Recognition of a DUF3168 domain-containing protein by a helical minibinder

The surface covered by the binder ran from the target's N-terminus along the face of its first helix, across the end of a second helix, and out onto neighboring loops. The target was a DUF3168 domain-containing protein from the FCB group of bacteria, and the binder was an 80-residue chain of three helices. All structures and binding outcomes described here came from a model, and none was measured.

Target sequence: MTALEKFQAERSRISEALNLAGVAETLYNKDNIPKNLPCAILILDSETGKHGTSRQYVDTDIAWTVFLIVNAHNVTDPDSELYTLKEKFRSYYQKLMNRDLPSIEFYTSRVDGTRLVRIAKIDLLKSGTGAGS

Starting binder sequence: MTELELYKEALKGMTEEELQEQLESNLQDFISAFNLADVYVEKIEASKDKKANKENAENVMQQVKWMKHYAEEIEAILAQ

Modelled complex:
């Protein structure tokens, strides 16, 4: 499998976990303006070489960042909505990738300078938590 | 040289620990592709929408293609 095919396979698994969790859309660029909430932004974060990588054969671990975004404007309890969405994503991510969510940061922001939102930033790490098993 | 042939050459230079890591990684990716294929099969079983089910079937076939690739790499590892 090529490195590009590995990237495509991993992104498709994470994207489907987000879809199953109930996001209205998944975006792949932070600068894209979400049209519908709740949404996700899925970003390539980093790539780390593995044992046995050479100039002729490349094997890497890919790290992703997910942003879960819910509407907070005129919403009584946007944190409840966001936490529910995050727990659904955790469940489907565990089902499809057999991994936990290692760290999550919650914060408030504005989309397009106007719409108040609550965000969960999730750093998805491939391996390194299961001691190589 | 095919990707599989390049992979087989890389395996010759690996330690037992590295080979075990390759095996576990390929097994996990195989299981992940299987689980995602199962998601699309469940969508087909739950729906009568022919256009949606054509797309779901194409997605099943893409996961099967990746499962085959992981199986070929596992076979190469076990032959070491």
């Amino acid at each position: 499998m090529t490195a590009l095919e590995k990237f495509q396979a991993e992104r498709s698994r994470i994207s489907e976990a987000l879809n199953l969790a109930g996001v209205a859309e998944t975006l792949y660029n932070k600068d894209n303006i979400p049209k519908n909430l709740p949404c996700a932004i899925l970003i390539l974060d980093s790539e780390t070489g593995k044992h046995g990588t050479s100039r002729q054969y490349v094997d890497t671990d890919i790290a992703w960042t997910v942003f879960l975004i819910v509407n907070a404007h005129n919403v009584t309890d946007p944190d409840s909505e966001l936490y529910t969405l995050k727990e659904k994503f955790r469940s489907y991510y565990q089902k499809l990738m057999n991994r936990d969510l290692p760290s999550i940061e919650f914060y408030t922001s504005r989309v397009d300078g106007t719409r108040l939102v609550r965000i969960a930033k999730i750093d998805l790490l491939k391996s390194g938590t299961g001691a190589g098993s | 040289m095919t990707e599989l042939e390049l992979y087989k050459e890389a395996l010759k230079g690996m330690t037992e620990e590295e080979l075990q890591e390759q095996l576990e990684s390929n097994l996990q990716d195989f299981i992940s592709a299987f689980n995602l294929a199962d998601v699309y099969v469940e969508k087909i079983e739950a729906s009568k929408d022919k256009k949606a089910n054509k797309e779901n079937a194409e997605n099943v076939m893409q996961q099967v293609k990746w499962m085959k690739h992981y199986a070929e790499e596992i076979e190469a590892i076990l032959a070491q």

Each step changed the running best and was compared with it. The first made the changes E16->K, S25->D and Q28->N in binder helix 2. The binder's E16 had no steady contact, S25 grazed the target's K50 and K126, and Q28 brushed its M97 and N98. Against the target, this form was predicted to perform better, and it became the running best. D25 formed salt bridges with both lysines, and N28 hydrogen-bonded to N98 and the backbone of M97, while K16 stayed out of contact. Turning glancing contacts into polar pairs probably helped, though no change was tested alone.

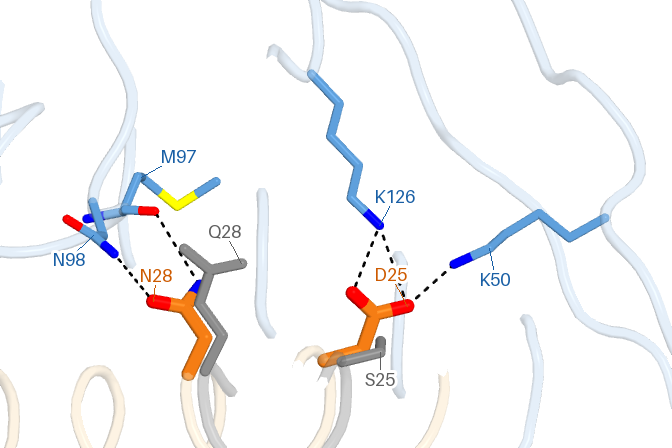
Q28->N and S25->D beside the target's K50, M97, N98 and K126, with old side chains gray, new ones orange and target residues blue. These views use one predicted model apiece and draw its polar contacts as dashes; some don't hold up in repeat predictions, and the text doesn't count them.

The second step, Q22->H, replaced a helix 2 glutamine that hydrogen-bonded to the target's D59. It yielded a binder predicted to be equivalent to the running best, and was not kept. The histidine lay against the target's K50 and bonded to the backbone of H51, apparently trading one polar contact for another of similar worth.

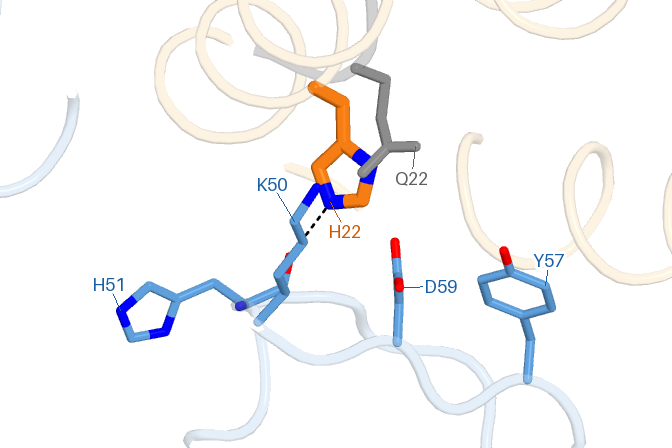
Q22->H near the target's K50, H51, Y57 and D59.

The third step combined E3->P with E18->M. In helix 1, E3 rested on the target's M1 and T2 and bonded to their backbone, while E18 in helix 2 touched and hydrogen-bonded to the target's H51. The pair seemed unfavorable to binding in the model. P3 and M18 still touched T2 and H51 respectively, but without hydrogen bonds, and the binder's L6 left the target's Q56. Either change could have been responsible.

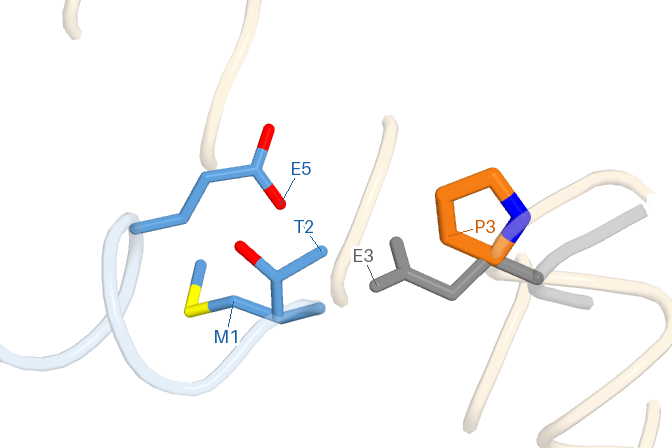
E3->P near the target's M1, T2 and E5.

The fourth step, Y40->Q, altered a helix 2 tyrosine that then only skimmed the target's E16. It was expected to lower affinity. The glutamine skimmed E16 too, so the contacts did not explain the loss.

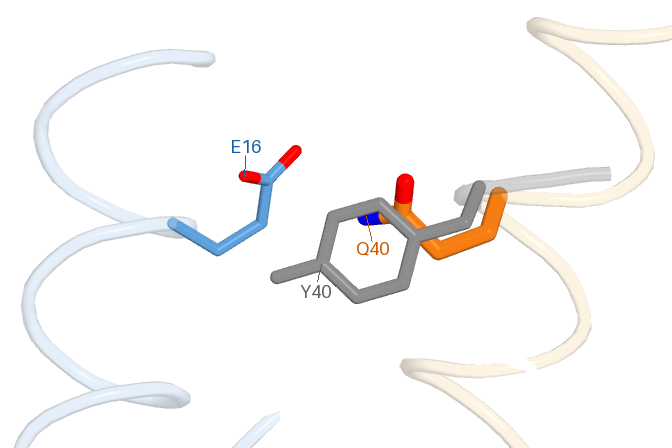
Y40->Q beside the target's E16.

In the fifth step, Y70->V replaced a helix 3 tyrosine that lay on the target's M1 and hydrogen-bonded to its R13. The model suggested that this greatly hindered recognition, and no reliable bound arrangement emerged. Valine was probably too short to fill the ring's place.

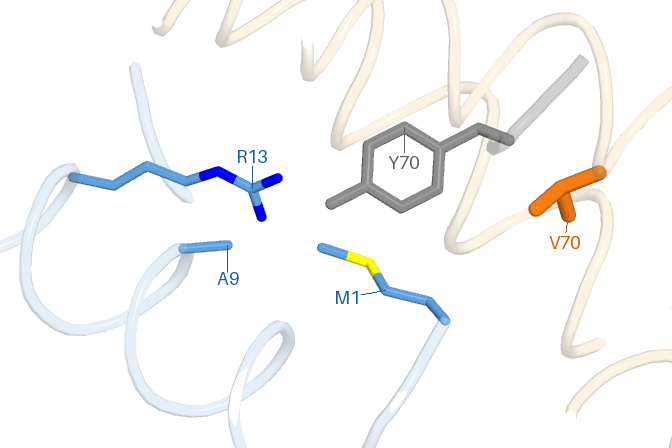
Y70->V, overlaid on the earlier pose, with the target's M1, A9 and R13.

The sixth step paired E18->M, at the contact with the target's H51, with L36->Y. In helix 2, L36 nestled against the target's R13, E16 and L96. The pair was expected to weaken binding severely, and the model could not place the binder with confidence. A tyrosine may have been too bulky for the leucine's niche, although M18 could have contributed.

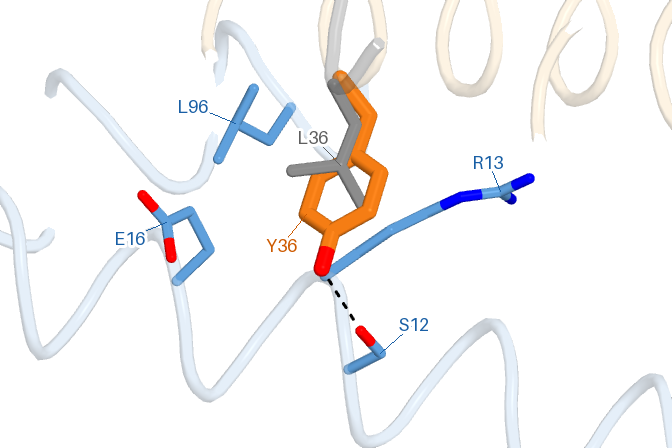
L36->Y among the target's S12, R13, E16 and L96.

The seventh step made W66->D and Y70->L in helix 3, where W66 covered the target's M1, Q8 and A9, and Y70 met M1 and R13. This form was predicted to perform far worse than the running best, with no dependable pose. Removing both rings presumably stripped away much of the nonpolar cover for the start of the target's first helix.

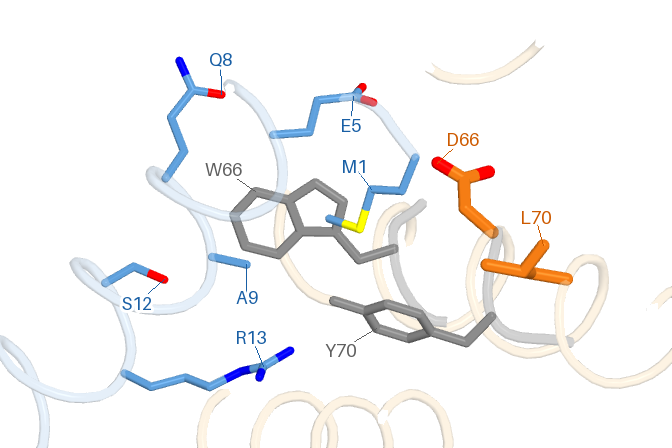
W66->D and Y70->L, overlaid on the earlier pose, with the target's M1, Q8, A9 and R13.

The eighth step brought E3->S, K43->R and E58->K. E3 held the target's M1 and T2, K43 in helix 2 formed a salt bridge with the target's E16, and E58 in helix 3 had no steady partner. Together they yielded a looser binder in the prediction. R43 kept the bridge and K58 made no contact, but S3 retained only a bond to the M1 backbone. The binder's E21 also came near the target's like-charged D61. Lost packing or repulsion might account for the result.

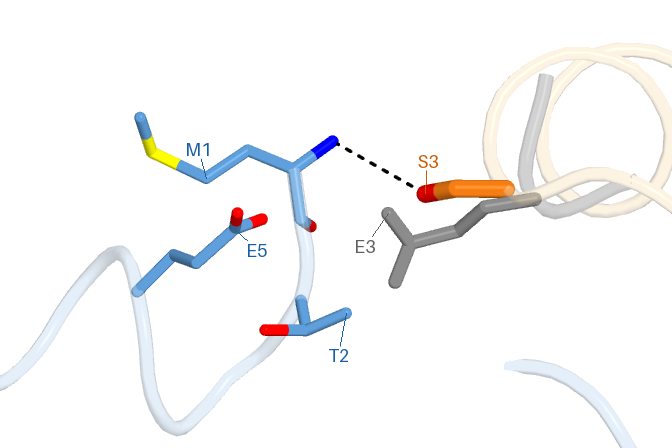
E3->S near the target's M1, T2 and E5.

The ninth step joined L6->Y to D29->S. L6 in helix 1 leaned on the target's Q56, and D29 in helix 2 formed a salt bridge with its R13. In the model these changes seemed strongly unfavorable to binding. Y6 still reached Q56, but S29 scarcely met R13, and the binder's E73 lost its bond to the target's M1 backbone. The missing charge pair was the likelier cause, though it was not isolated.

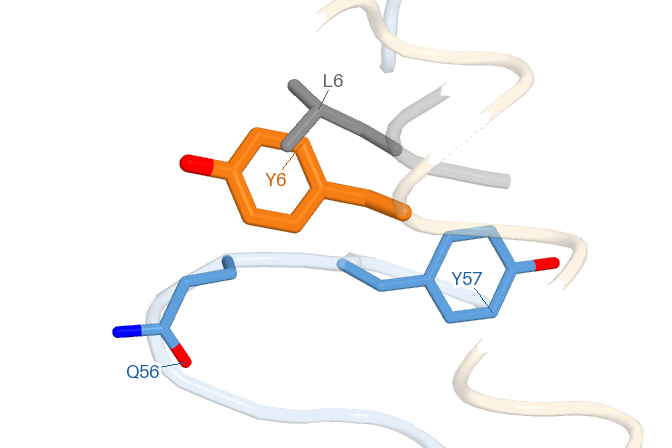
L6->Y beside the target's Q56 and Y57.

The tenth step, A33->T, concerned a helix 2 alanine at the edge of contact with the target's R13. It was expected to raise affinity, and was carried forward. The threonine hydrogen-bonded to R13, and the binder's W66 gained contact with the target's S12. These gains apparently outweighed the loss of bonds from the binder's Y70 to R13 and from its S32 to the target's L96 backbone.

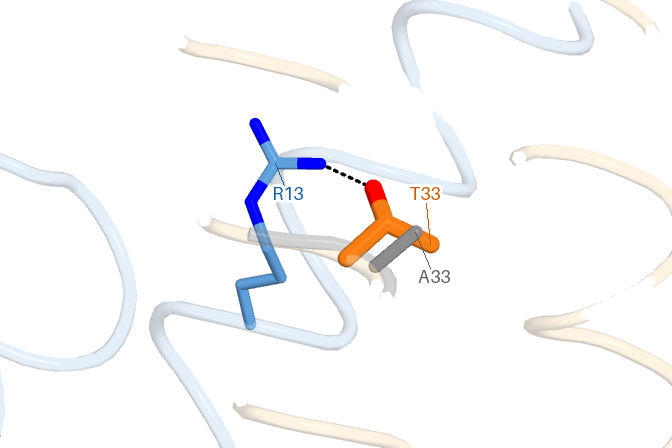
A33->T beside the target's R13.

The eleventh step made D29->T and L36->W, replacing the salt bridge to the target's R13 and the leucine set against R13, E16 and L96. The model suggested that recognition was badly hindered, and it found no convincing complex. Lost charge and added bulk were both plausible causes, and each echoed an earlier step.

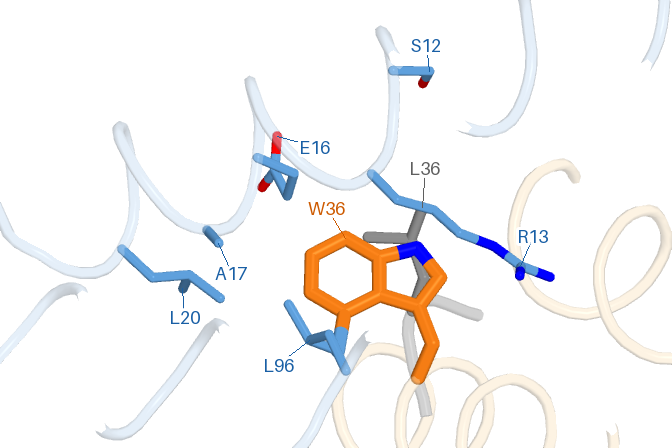
L36->W among the target's S12, R13, E16, L20 and L96.

The twelfth step combined A10->V with N28->G. A10 in helix 1 sat against the target's Y57, and N28 bonded to its N98. The pair was expected to weaken binding greatly. V10 remained on Y57, but G28 touched nothing steadily, and the links from the binder's Q22 and D25 to the target's D59 and K126 disappeared. Glycine may have both removed an anchor and loosened helix 2, though the larger valine could also have shifted the fit.

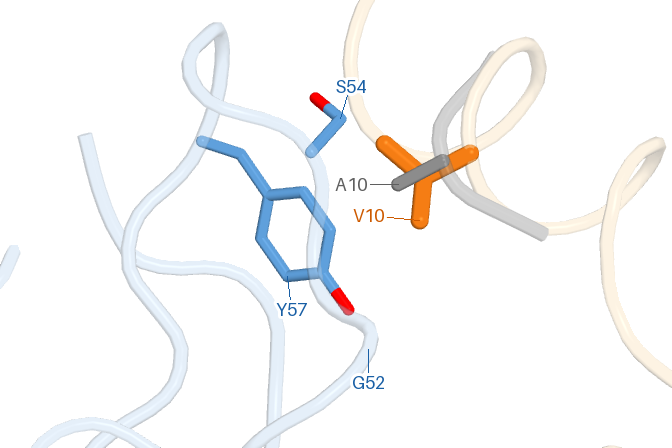
A10->V near the target's G52, S54 and Y57.

The thirteenth step, H69->G, removed a helix 3 side chain that lay on the target's M1. This form was predicted to perform far worse than the running best. G69 made no steady contact, the binder's S32 gained contacts with the target's R13 and M97, and its E18 and Q22 lost their bonds to the target's H51 and D59. Such distant effects suggested that the whole binder had shifted.

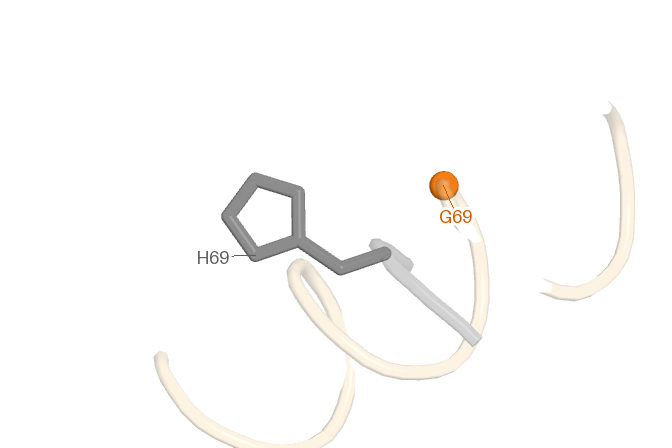
H69->G, with the old binder overlaid on the new pose and no target residue near enough to draw.

The fourteenth step again applied H69->G at the contact with the target's M1, now with V64->L at a helix 3 position that had no steady target contact. This yielded a far tighter binder in the prediction, and both changes entered the running best. G69 only brushed M1 and L64 stayed off the target, yet the binder's Y40 gained a hydrogen bond to the target's E16, and its E73 a salt bridge with the target's K6. Only the leucine distinguished this variant from the preceding one. It may have adjusted the packing of the binder's own helices, but its contacts gave no explanation, and it was never tried with H69 in place.

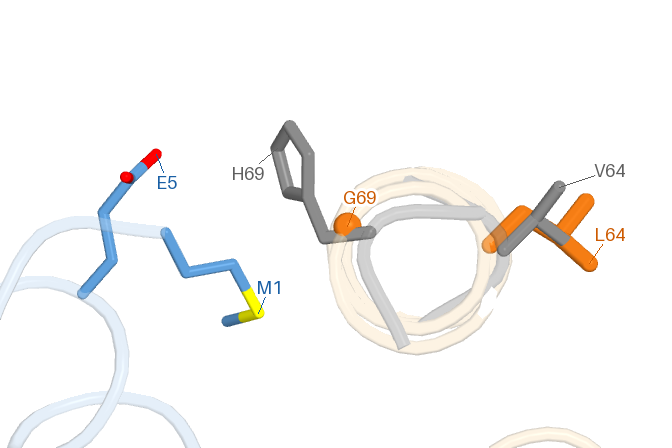
H69->G and V64->L with the target's M1 and E5.

The fifteenth step, E18->I, replaced the glutamate that touched and bonded to the target's H51. It seemed inconsequential for modelled binding, and E18 was retained. The isoleucine still lay on H51, and the binder's E21 formed a salt bridge with the target's K50. The hydrogen bond at position 18 thus appeared dispensable, or at least replaceable.

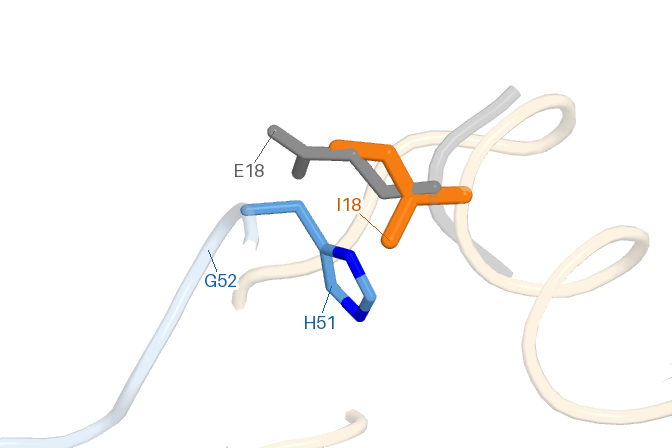
E18->I beside the target's H51 and G52.

The sixteenth step made G69->S and Y70->L, where the glycine grazed the target's M1 and the tyrosine rested on it. These changes were expected to lower affinity. Both new residues met M1 much as before, but the binder's Y40 lost the target's E16, and its W66 lost the target's S12. One change or both may have altered how the binder sat on the target's first helix.

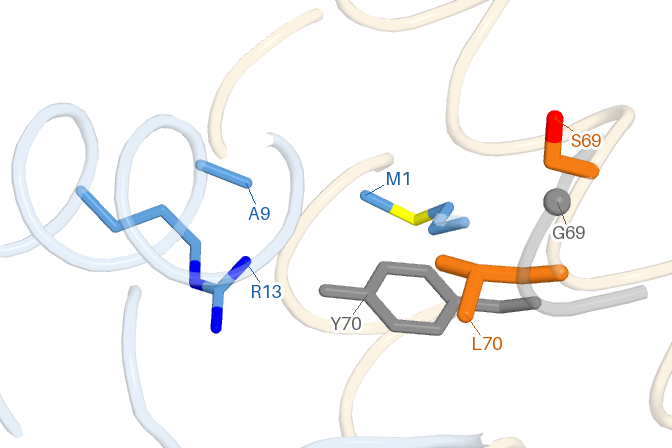
Y70->L and G69->S near the target's M1, A9 and R13.

The seventeenth step brought E3->R, Q22->R and L36->A. E3 touched the target's M1, T2 and Y57, Q22 bonded to D59, and L36 fitted among S12, R13, E16 and L96. The model suggested that the set hindered recognition. R3 left M1 but bonded to the target's V58 backbone, and R22 formed a salt bridge with D59, whereas A36 reached only R13. The new polar links possibly failed to repay the leucine's lost packing.

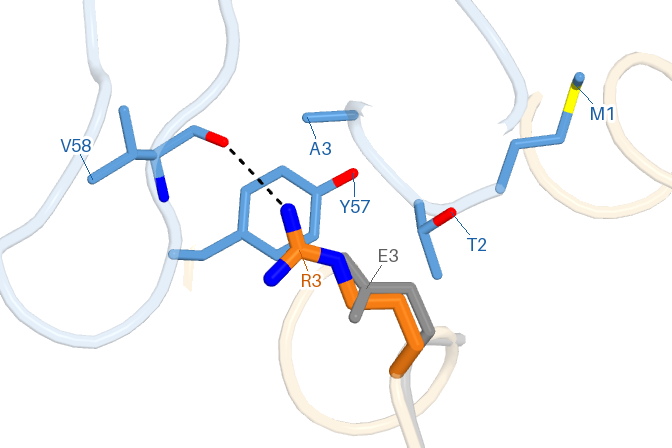
E3->R near the target's M1, T2, Y57 and V58.

The eighteenth step paired E21->M with Y70->T. E21 in helix 2 lightly touched the target's K50 and H51, and Y70 lay on its M1. The pair was expected to weaken binding sharply. Neither new residue held a steady contact, and the binder's Q22, D25 and D29 lost their links to the target's D59, K126 and R13. The resemblance to Y70->V pointed toward the missing ring, without clearing M21.

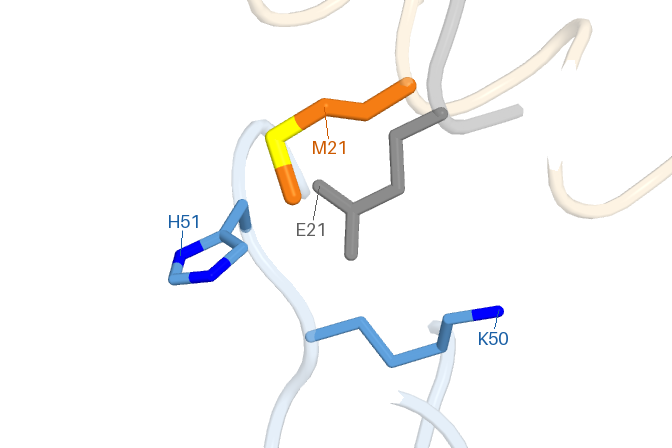
E21->M near the target's K50 and H51.

The nineteenth step made N28->L and W66->E. N28 bonded to the target's N98, and W66 spread over its M1, Q8, A9 and S12. This form was predicted to perform far worse than the running best, and its placement was uncertain. Leucine could not supply the amide's hydrogen bond, nor glutamate the tryptophan's broad face, and either loss might have sufficed.

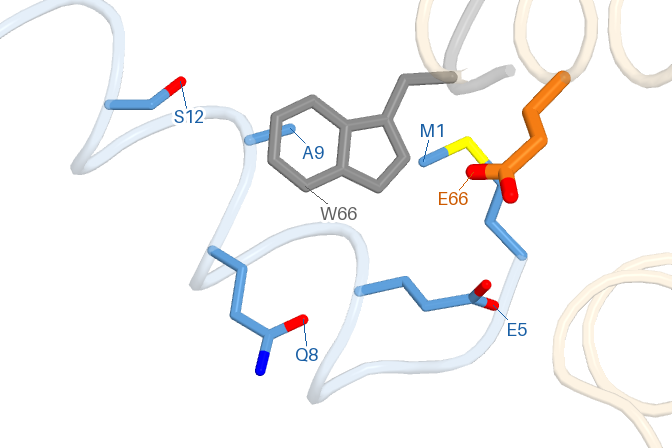
W66->E, overlaid on the earlier pose, with the target's M1, E5, Q8, A9 and S12.

The best design overall came from the fourteenth step and carried E16->K, S25->D, Q28->N, A33->T, V64->L and H69->G. It was predicted to bind far better than the starting design, with a confidently modelled interface.

Final binder sequence: MTELELYKEALKGMTKEELQEQLEDNLNDFISTFNLADVYVEKIEASKDKKANKENAENVMQQLKWMKGYAEEIEAILAQ

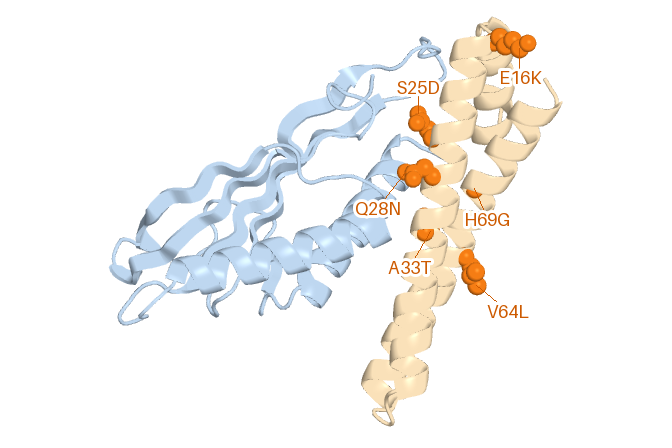
The whole final complex, with the target pale blue, the binder pale orange and side chains that differ from the start as orange spheres.

For this target, the predictions favored aromatic cover at the N-terminal end of its first helix, supplied by the binder's W66 and Y70. Around the target's R13 they favored an acid at binder position 29, a small hydrogen-bonding threonine at 33 and a leucine at 36, with Y40 and K43 facing the target's E16. Toward the loops they favored an aspartate at 25 for the target's K50 and K126, and an asparagine at 28 for its N98. Binder positions 18 and 22 each tolerated an alternative, while glycine at 69 was favored only in company with leucine at 64.

The predictions disfavored variants that removed the rings at 40, 66 or 70, neutralized D29, gave up the amide at 28, or made position 36 much larger or smaller. Apart from those at 40 and 70, these preferences rested on combined changes and were correspondingly less certain.